Biochemist: The target is tRNA-intron endonuclease from the TACK group: MSNPARGVLLGDRVLVWDREDARRLFSDGFFGKPLGVPKPKGPDFDEPLVLDLVEARYLVEEGRLELVDGGGRRIGRADLRNRCRSSDEYFEEKYRVYRDLRNSGYVVSAGIKFGSDFAVYERGPGIDHAPFLVHVLKSGSPVTANYIILAGRLATAVRKKFVLAVVGKRRTRYLEFEWWRP

The starting nanobody, numbered sequentially along its chain, is: QVQLVESGGGLVQAGGSLRLSCAVSGRTDGIKVVGWFRQAPGKEREFVAGIRLILGTTYVADSAKGRFTISRDNAKNSVYLQMDSLKPEDTALYYCAAAESIRGQGLYLPELYDYWGQGTQVTVSS

Modelled complex:
Amino acid sequence: MSNPARGVLLGDRVLVWDREDARRLFSDGFFGKPLGVPKPKGPDFDEPLVLDLVEARYLVEEGRLELVDGGGRRIGRADLRNRCRSSDEYFEEKYRVYRDLRNSGYVVSAGIKFGSDFAVYERGPGIDHAPFLVHVLKSGSPVTANYIILAGRLATAVRKKFVLAVVGKRRTRYLEFEWWRP
Amino acid sequence: QVQLVESGGGLVQAGGSLRLSCAVSGRTDGIKVVGWFRQAPGKEREFVAGIRLILGTTYVADSAKGRFTISRDNAKNSVYLQMDSLKPEDTALYYCAAAESIRGQGLYLPELYDYWGQGTQVTVSS
């Protein structure tokens, strides 16, 4: 087992400066993105790896990442959780979905360019031709029918499936939406 | 805390069909992956089919593609292996297995599964 990668928490992002650490995290699960390289052709990049907080928290909890602040002081799990909660009102719900998907064996990336919380792949971006788009809701949160219709159309247009993850107190329910043509 | 019970095995002629069932009971909320493995005498346990439950994606070994289908029934907490066009080389003890966490492509690896059934025998005669 490799030593955990080392990351520097700067604002709401984590930078992994070590080339070997960065490449290992990217090649083993498509975590993060090389800084300034939106579509890396493989794991042989020289750029630092940029992780968002969802990715960083998952990797820390898995023992694959250790964090320091800009001054080199270690950031523990409790501090990371507090930073995550401060960054996004719905962070905990999104993280539960992220963790469940990762622990099921999927590759999970940001879905913002598709209007969703996550883009979910069976093998990885650039490998799969039919990924899922997952949007996360806290149970009881409002969502408009127009949003659901638009998200479903965009997913279909790019041959992706749209999934709504509704996070309750004890469990998360996943609702796949499919265009019905009577 | 999780029990798996296979059923549906038996003796069938080549070209025939069988449907295996895996009833999953206990604390099932944490189960992420269910897989079917088989072991012929003197051989290692090998992956047959699997399902990642959250999104329902399915995976079938190359030797069984086009012939075997894995599915689930959430209401019954059950996973099924429909086996069509059976061949004598499909003869084996078939196991259902479940896992609470499997990263990446680990669903093909029997050592990563947490819970195992006792197996059900499938025998395909010539």

Structural biologist: The structures and binding changes here are all computed predictions, not laboratory measurements.

Biochemist: The first candidate has K32L and I102V. Binder K32 forms a salt bridge with target D100, and binder I102 makes backbone hydrogen bonds with target N103 and G105. What is the expected effect on binding?

Structural biologist: Essentially none is expected, so the starting design remains the parent. Leucine gives up the salt bridge but rests against target N103 and S104. Valine keeps the backbone bonds, which probably don't need the longer side chain.

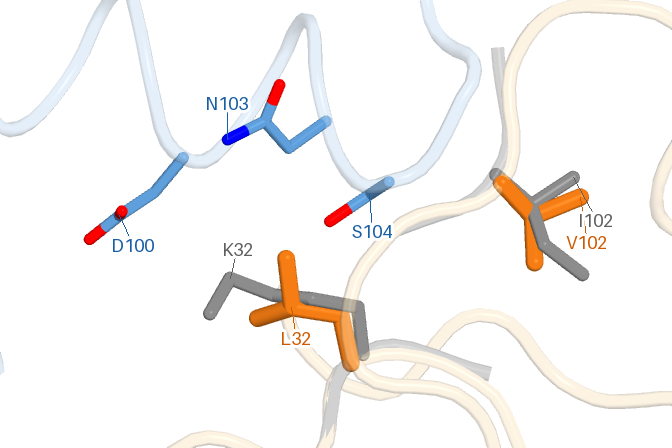
K32L and I102V by target D100, N103 and S104, with old side chains gray, new ones orange and target residues blue. Only one of the repeated predictions is pictured each time, with dashes for its possible hydrogen bonds; the description keeps to bonds found in a majority of the models.

Biochemist: Binder R103 sits near another positive charge, target R64. Is R103D worth pursuing?

Structural biologist: No, it is predicted to bind far worse, with no reliable pose. The contacts don't explain this, though nearby acidic target residues may repel aspartate.

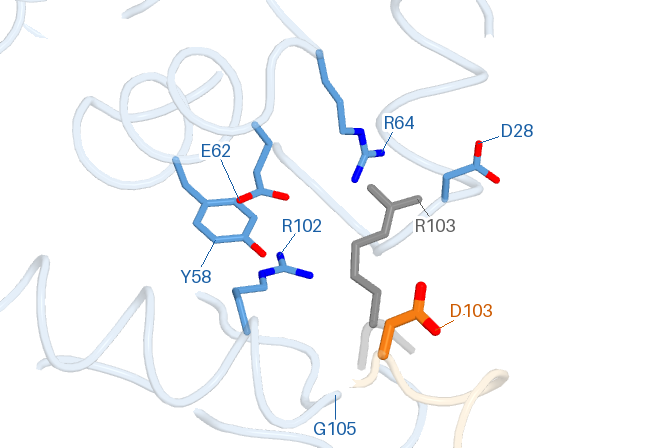
R103D among target D28, E62 and R64.

Biochemist: Binder I54 touches target D100 and Y174, while binder L55 nestles among target L101, Y106, V120, F132 and V163. Which way do I54M and L55G shift affinity?

Structural biologist: Sharply downward in the prediction, with no convincing placement. Glycine probably leaves that hydrophobic patch unfilled, but the methionine may contribute.

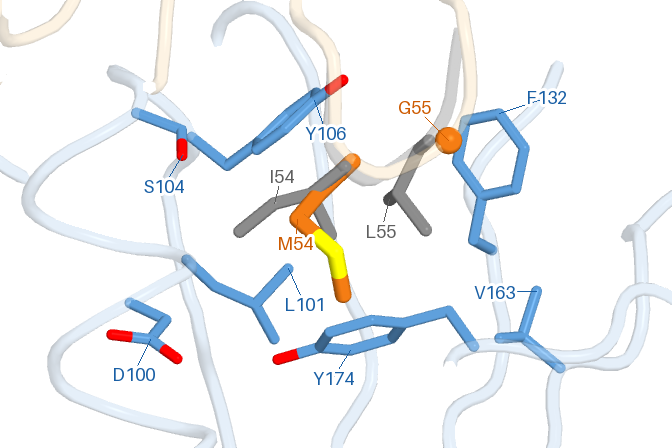
I54M and L55G overlaid on the parent's pose, near target L101, F132 and Y174.

Biochemist: I102P replaces the binder residue that pairs with the target backbone at N103 and G105. Is binding more or less avid?

Structural biologist: Less avid, as modelled. Proline touches target S104, but the backbone bonds vanish, as does binder Y59's hydrogen bond to target E122. Proline's lack of an amide hydrogen is a likely cause.

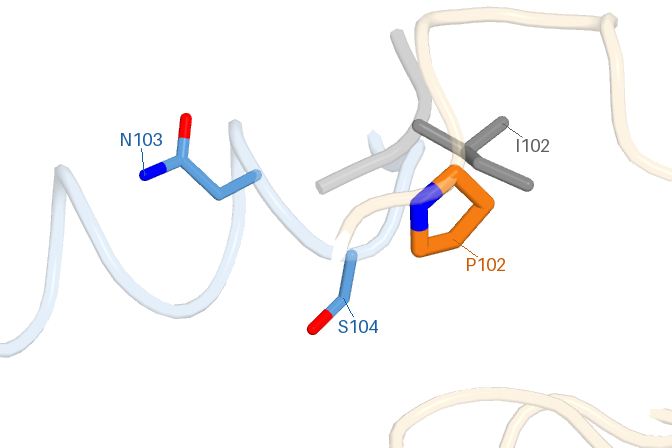
I102P beside target N103 and S104.

Biochemist: Binder S101 rests against target N103. What should S101G do?

Structural biologist: It is expected to weaken binding greatly, leaving the pose uncertain. Glycine removes the side chain and may make this loop, CDR3, too flexible.

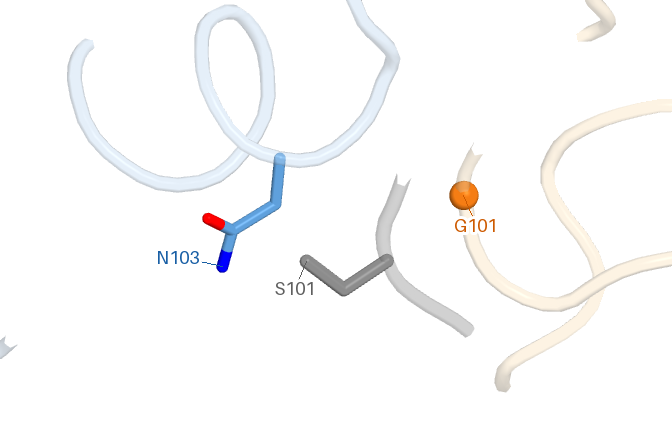
S101G beside target N103.

Biochemist: Binder V33 grazes target S104, and binder L55 fills the target's hydrophobic patch. Is V33Q with L55M worth pursuing?

Structural biologist: No, predicted binding is much poorer, and no dependable complex emerges. Methionine may fit the patch badly, or glutamine may disturb the binder's CDR1 loop.

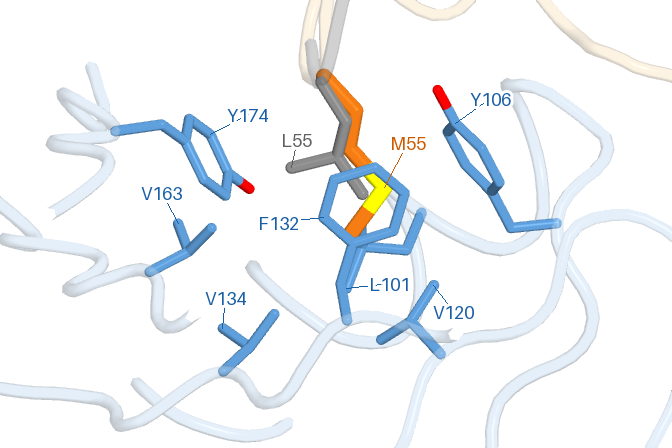
L55M overlaid on the parent's pose, among target L101, Y106, F132 and V163.

Biochemist: Binder T57 hydrogen-bonds to target Y106 and touches target E122 and F132. Where does affinity go with T57P plus I102V at the backbone-pairing position?

Structural biologist: Predicted affinity rises, and this becomes the parent. Proline lies against target Y106 and E122, valine keeps the bond to target N103, and binder I54 gains a backbone hydrogen bond to target Y106. Proline may favorably stiffen the CDR2 loop, although neither edit is tested alone.

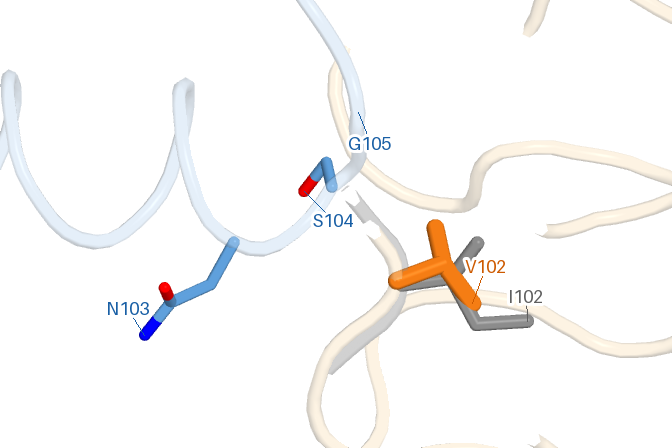
I102V beside target N103, S104 and G105.

Biochemist: I54W and P57N alter binder residues touching target D100, Y174, Y106 and E122. Does the candidate hold more or less tightly?

Structural biologist: Far less tightly, by prediction, with no trustworthy pose. Tryptophan may be too bulky, and asparagine may loosen the loop.

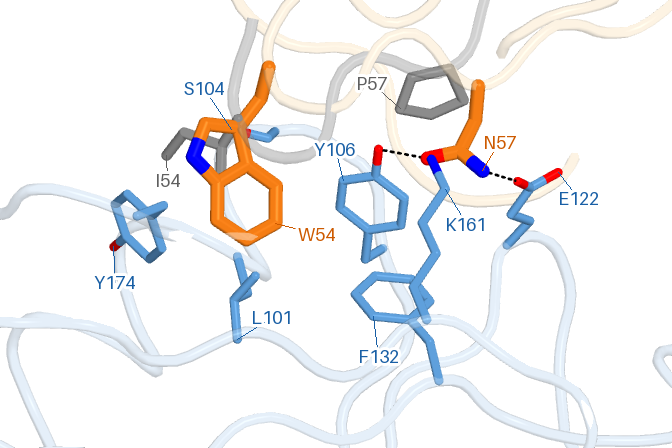
I54W and P57N near target Y106, E122 and Y174.

Biochemist: Binder R52 hydrogen-bonds to the backbone of target S104 and G105, and binder G104 brushes target G105. What is expected from R52H with G104S?

Structural biologist: Much weaker binding is expected, and the placement is unresolved. Histidine may not reach that backbone, or serine may strain a turn that needs glycine.

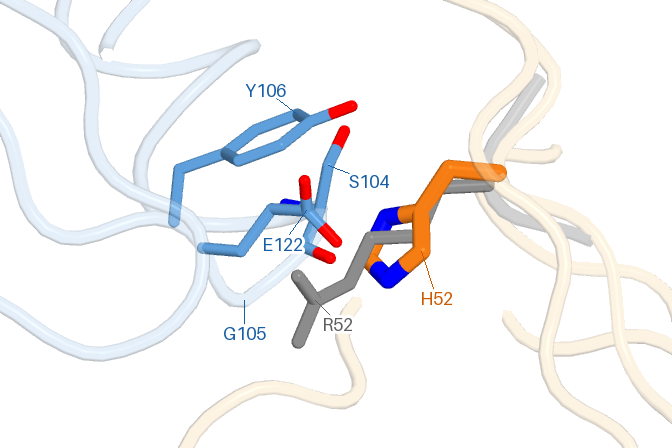
R52H overlaid on the parent's pose, by target S104, G105 and Y106.

Biochemist: Binder V102 pairs with target N103, and binder R103 now forms a salt bridge with target D28. Is V102A with R103Y promising?

Structural biologist: No, modelled binding is far worse, without a clear pose. Losing the positive charge could explain both this and R103D, though alanine also offers less packing surface.

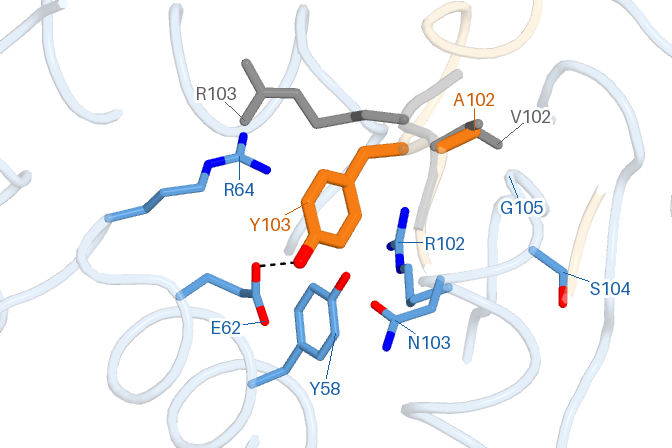
V102A and R103Y near target E62, R64 and N103.

Biochemist: Binder V33 skims target S104, and binder P57 meets target Y106 and E122. Which direction does affinity take with V33T and P57Y?

Structural biologist: Computed affinity drops steeply, and the binder finds no reliable position. Added polarity in CDR1 or the loss of proline's constraint could be responsible.

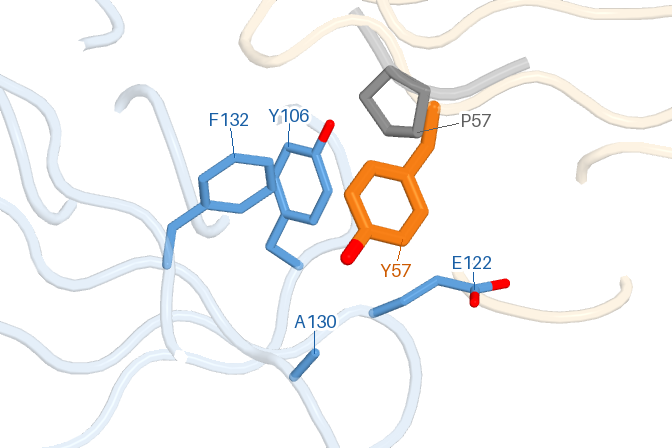
P57Y near target Y106, E122 and F132.

Biochemist: Binder Y59 hydrogen-bonds to target E122. Is binding stronger or weaker after Y59P?

Structural biologist: Much weaker, as predicted. Proline makes no lasting target contact, and a new salt bridge from binder R52 to target E122 doesn't compensate. Besides removing the hydroxyl, proline probably distorts the binder's strand.

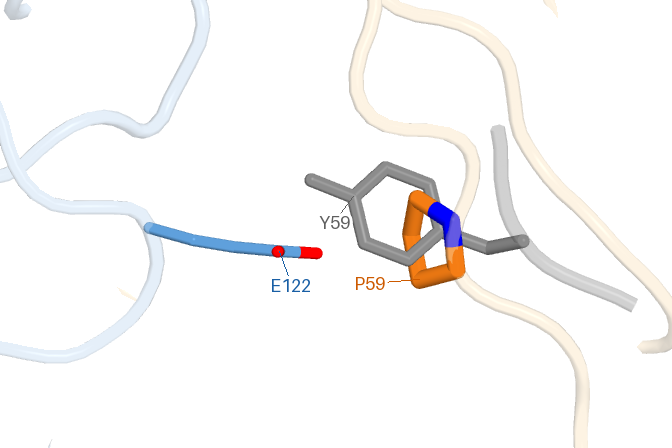
Y59P beside target E122.

Biochemist: Binder S101 now hydrogen-bonds to target N103. What effect should S101K have?

Structural biologist: It is expected to enhance binding, and this candidate becomes the parent. Lysine still touches target N103 and forms a salt bridge with target E62, on a helix. Reaching that charge probably accounts for the gain.

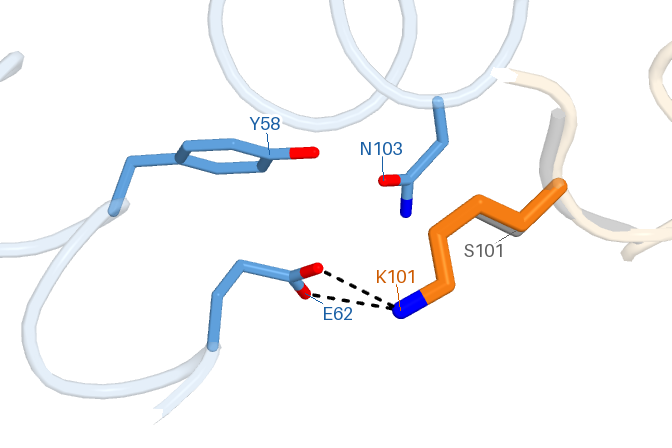
S101K with target Y58, E62 and N103.

Biochemist: Binder R52 bonds to target S104's backbone, while binder Q105 only brushes target E122 and R123. Are R52K and Q105D worth taking forward?

Structural biologist: Yes, predicted binding improves, so both enter the parent. Lysine keeps that bond and lies against target S104 and Y106, while aspartate has no persistent target contact. Lysine may fit more neatly, but the credit can't be divided.

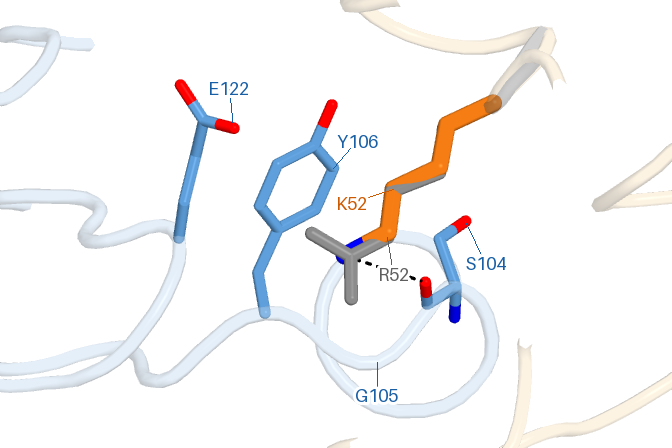
R52K by target S104, G105 and Y106.

Biochemist: Binder K32 still pairs with target D100, and binder D114 has no regular target partner. How do K32L and D114N move affinity?

Structural biologist: In neither direction appreciably, by prediction, so the parent stays. Leucine retains contact with target D100, N103 and S104, though binder V102 loses its bond to target G105. Again the salt bridge seems dispensable.

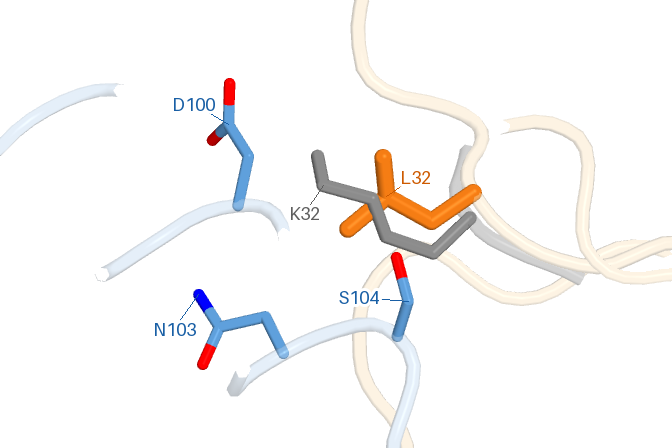
K32L against target D100, N103 and S104.

Biochemist: Binder P57 touches target Y106 and E122, and binder V102 pairs with target N103 and G105. Is binding more or less avid with P57Y and V102Q?

Structural biologist: Less avid, as computed. Those contacts survive, and glutamine adds a hydrogen bond to target G105's backbone, so the contacts don't readily explain it. Proline's rigidity may be what is missing.

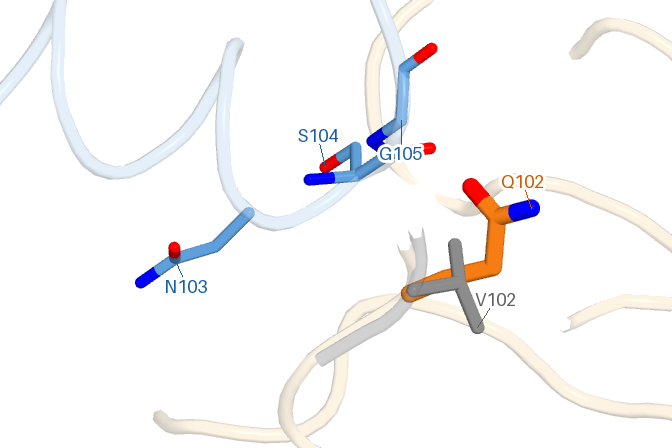
V102Q beside target N103, S104 and G105.

Biochemist: Binder L55 occupies the hydrophobic patch, and binder Y59 bonds to target E122. What do you expect from L55R with Y59L?

Structural biologist: A large predicted loss of binding, with no credible pose. Burying a charge is probably costly, and leucine cannot replace tyrosine's hydrogen bond.

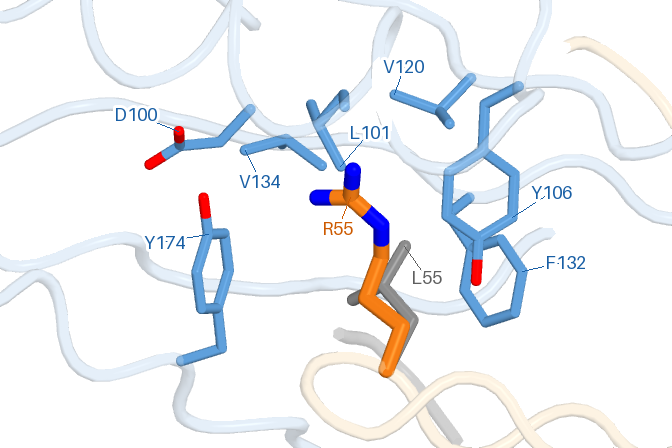
L55R overlaid on the parent's pose, among target L101, Y106 and F132.

Biochemist: Binder V33 scarcely reaches target S104, and binder Y108 has no stable target contact. Is V33H with Y108R worth pursuing?

Structural biologist: No, it is predicted to bind far worse. Neither new residue engages the target steadily, and binder K52 and V102 lose their packing against target S104. The old residues may support the binding loops from behind.

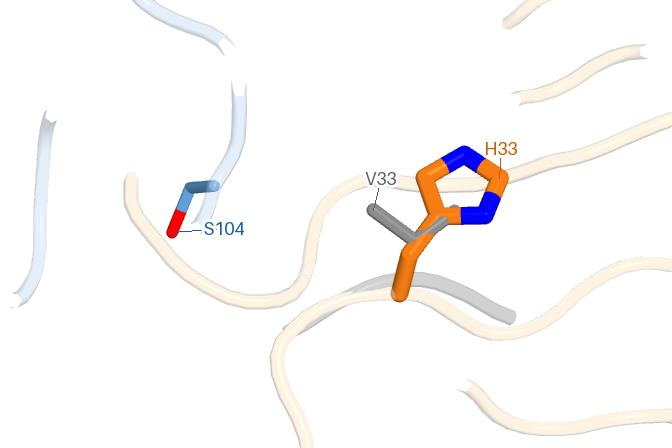
V33H near target S104.

Biochemist: Which design comes out best overall?

Structural biologist: The one carrying R52K, T57P, S101K, I102V and Q105D, predicted to bind far better than the start: QVQLVESGGGLVQAGGSLRLSCAVSGRTDGIKVVGWFRQAPGKEREFVAGIKLILGPTYVADSAKGRFTISRDNAKNSVYLQMDSLKPEDTALYYCAAAEKVRGDGLYLPELYDYWGQGTQVTVSS

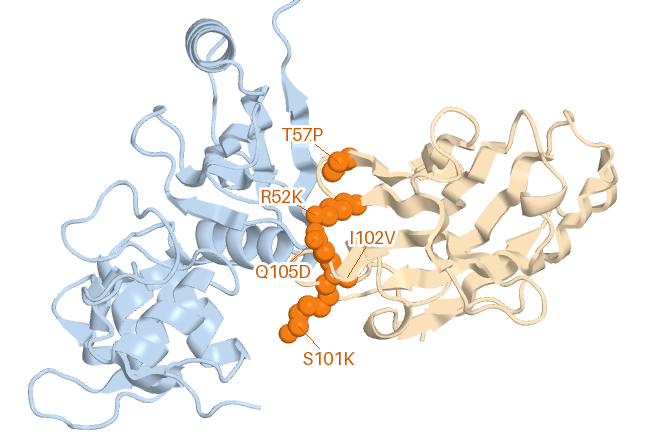
The final complex, with the target pale blue, the binder pale orange and side chains that differ from the start as orange spheres.

Biochemist: So what does this target want from a binder?

Structural biologist: In the binder's CDR2, the predictions favor leucine at 55 for the hydrophobic patch, flanked by isoleucine at 54 and proline at 57. They also favor a long, positive side chain at 52 to reach target S104's backbone, and tyrosine at 59 for target E122.

In CDR3, they favor valine or isoleucine at 102, pairing backbones with target N103 and G105, and positive charges at binder 101 and 103 facing target E62 and D28. Binder position 32 appears to accept lysine or leucine.

They disfavor proline at binder 59 or 102, glycine at 101 and aspartate at 103. Every candidate replacing binder L55 or V33 is also predicted to bind far worse, though always with a second edit that may share the blame.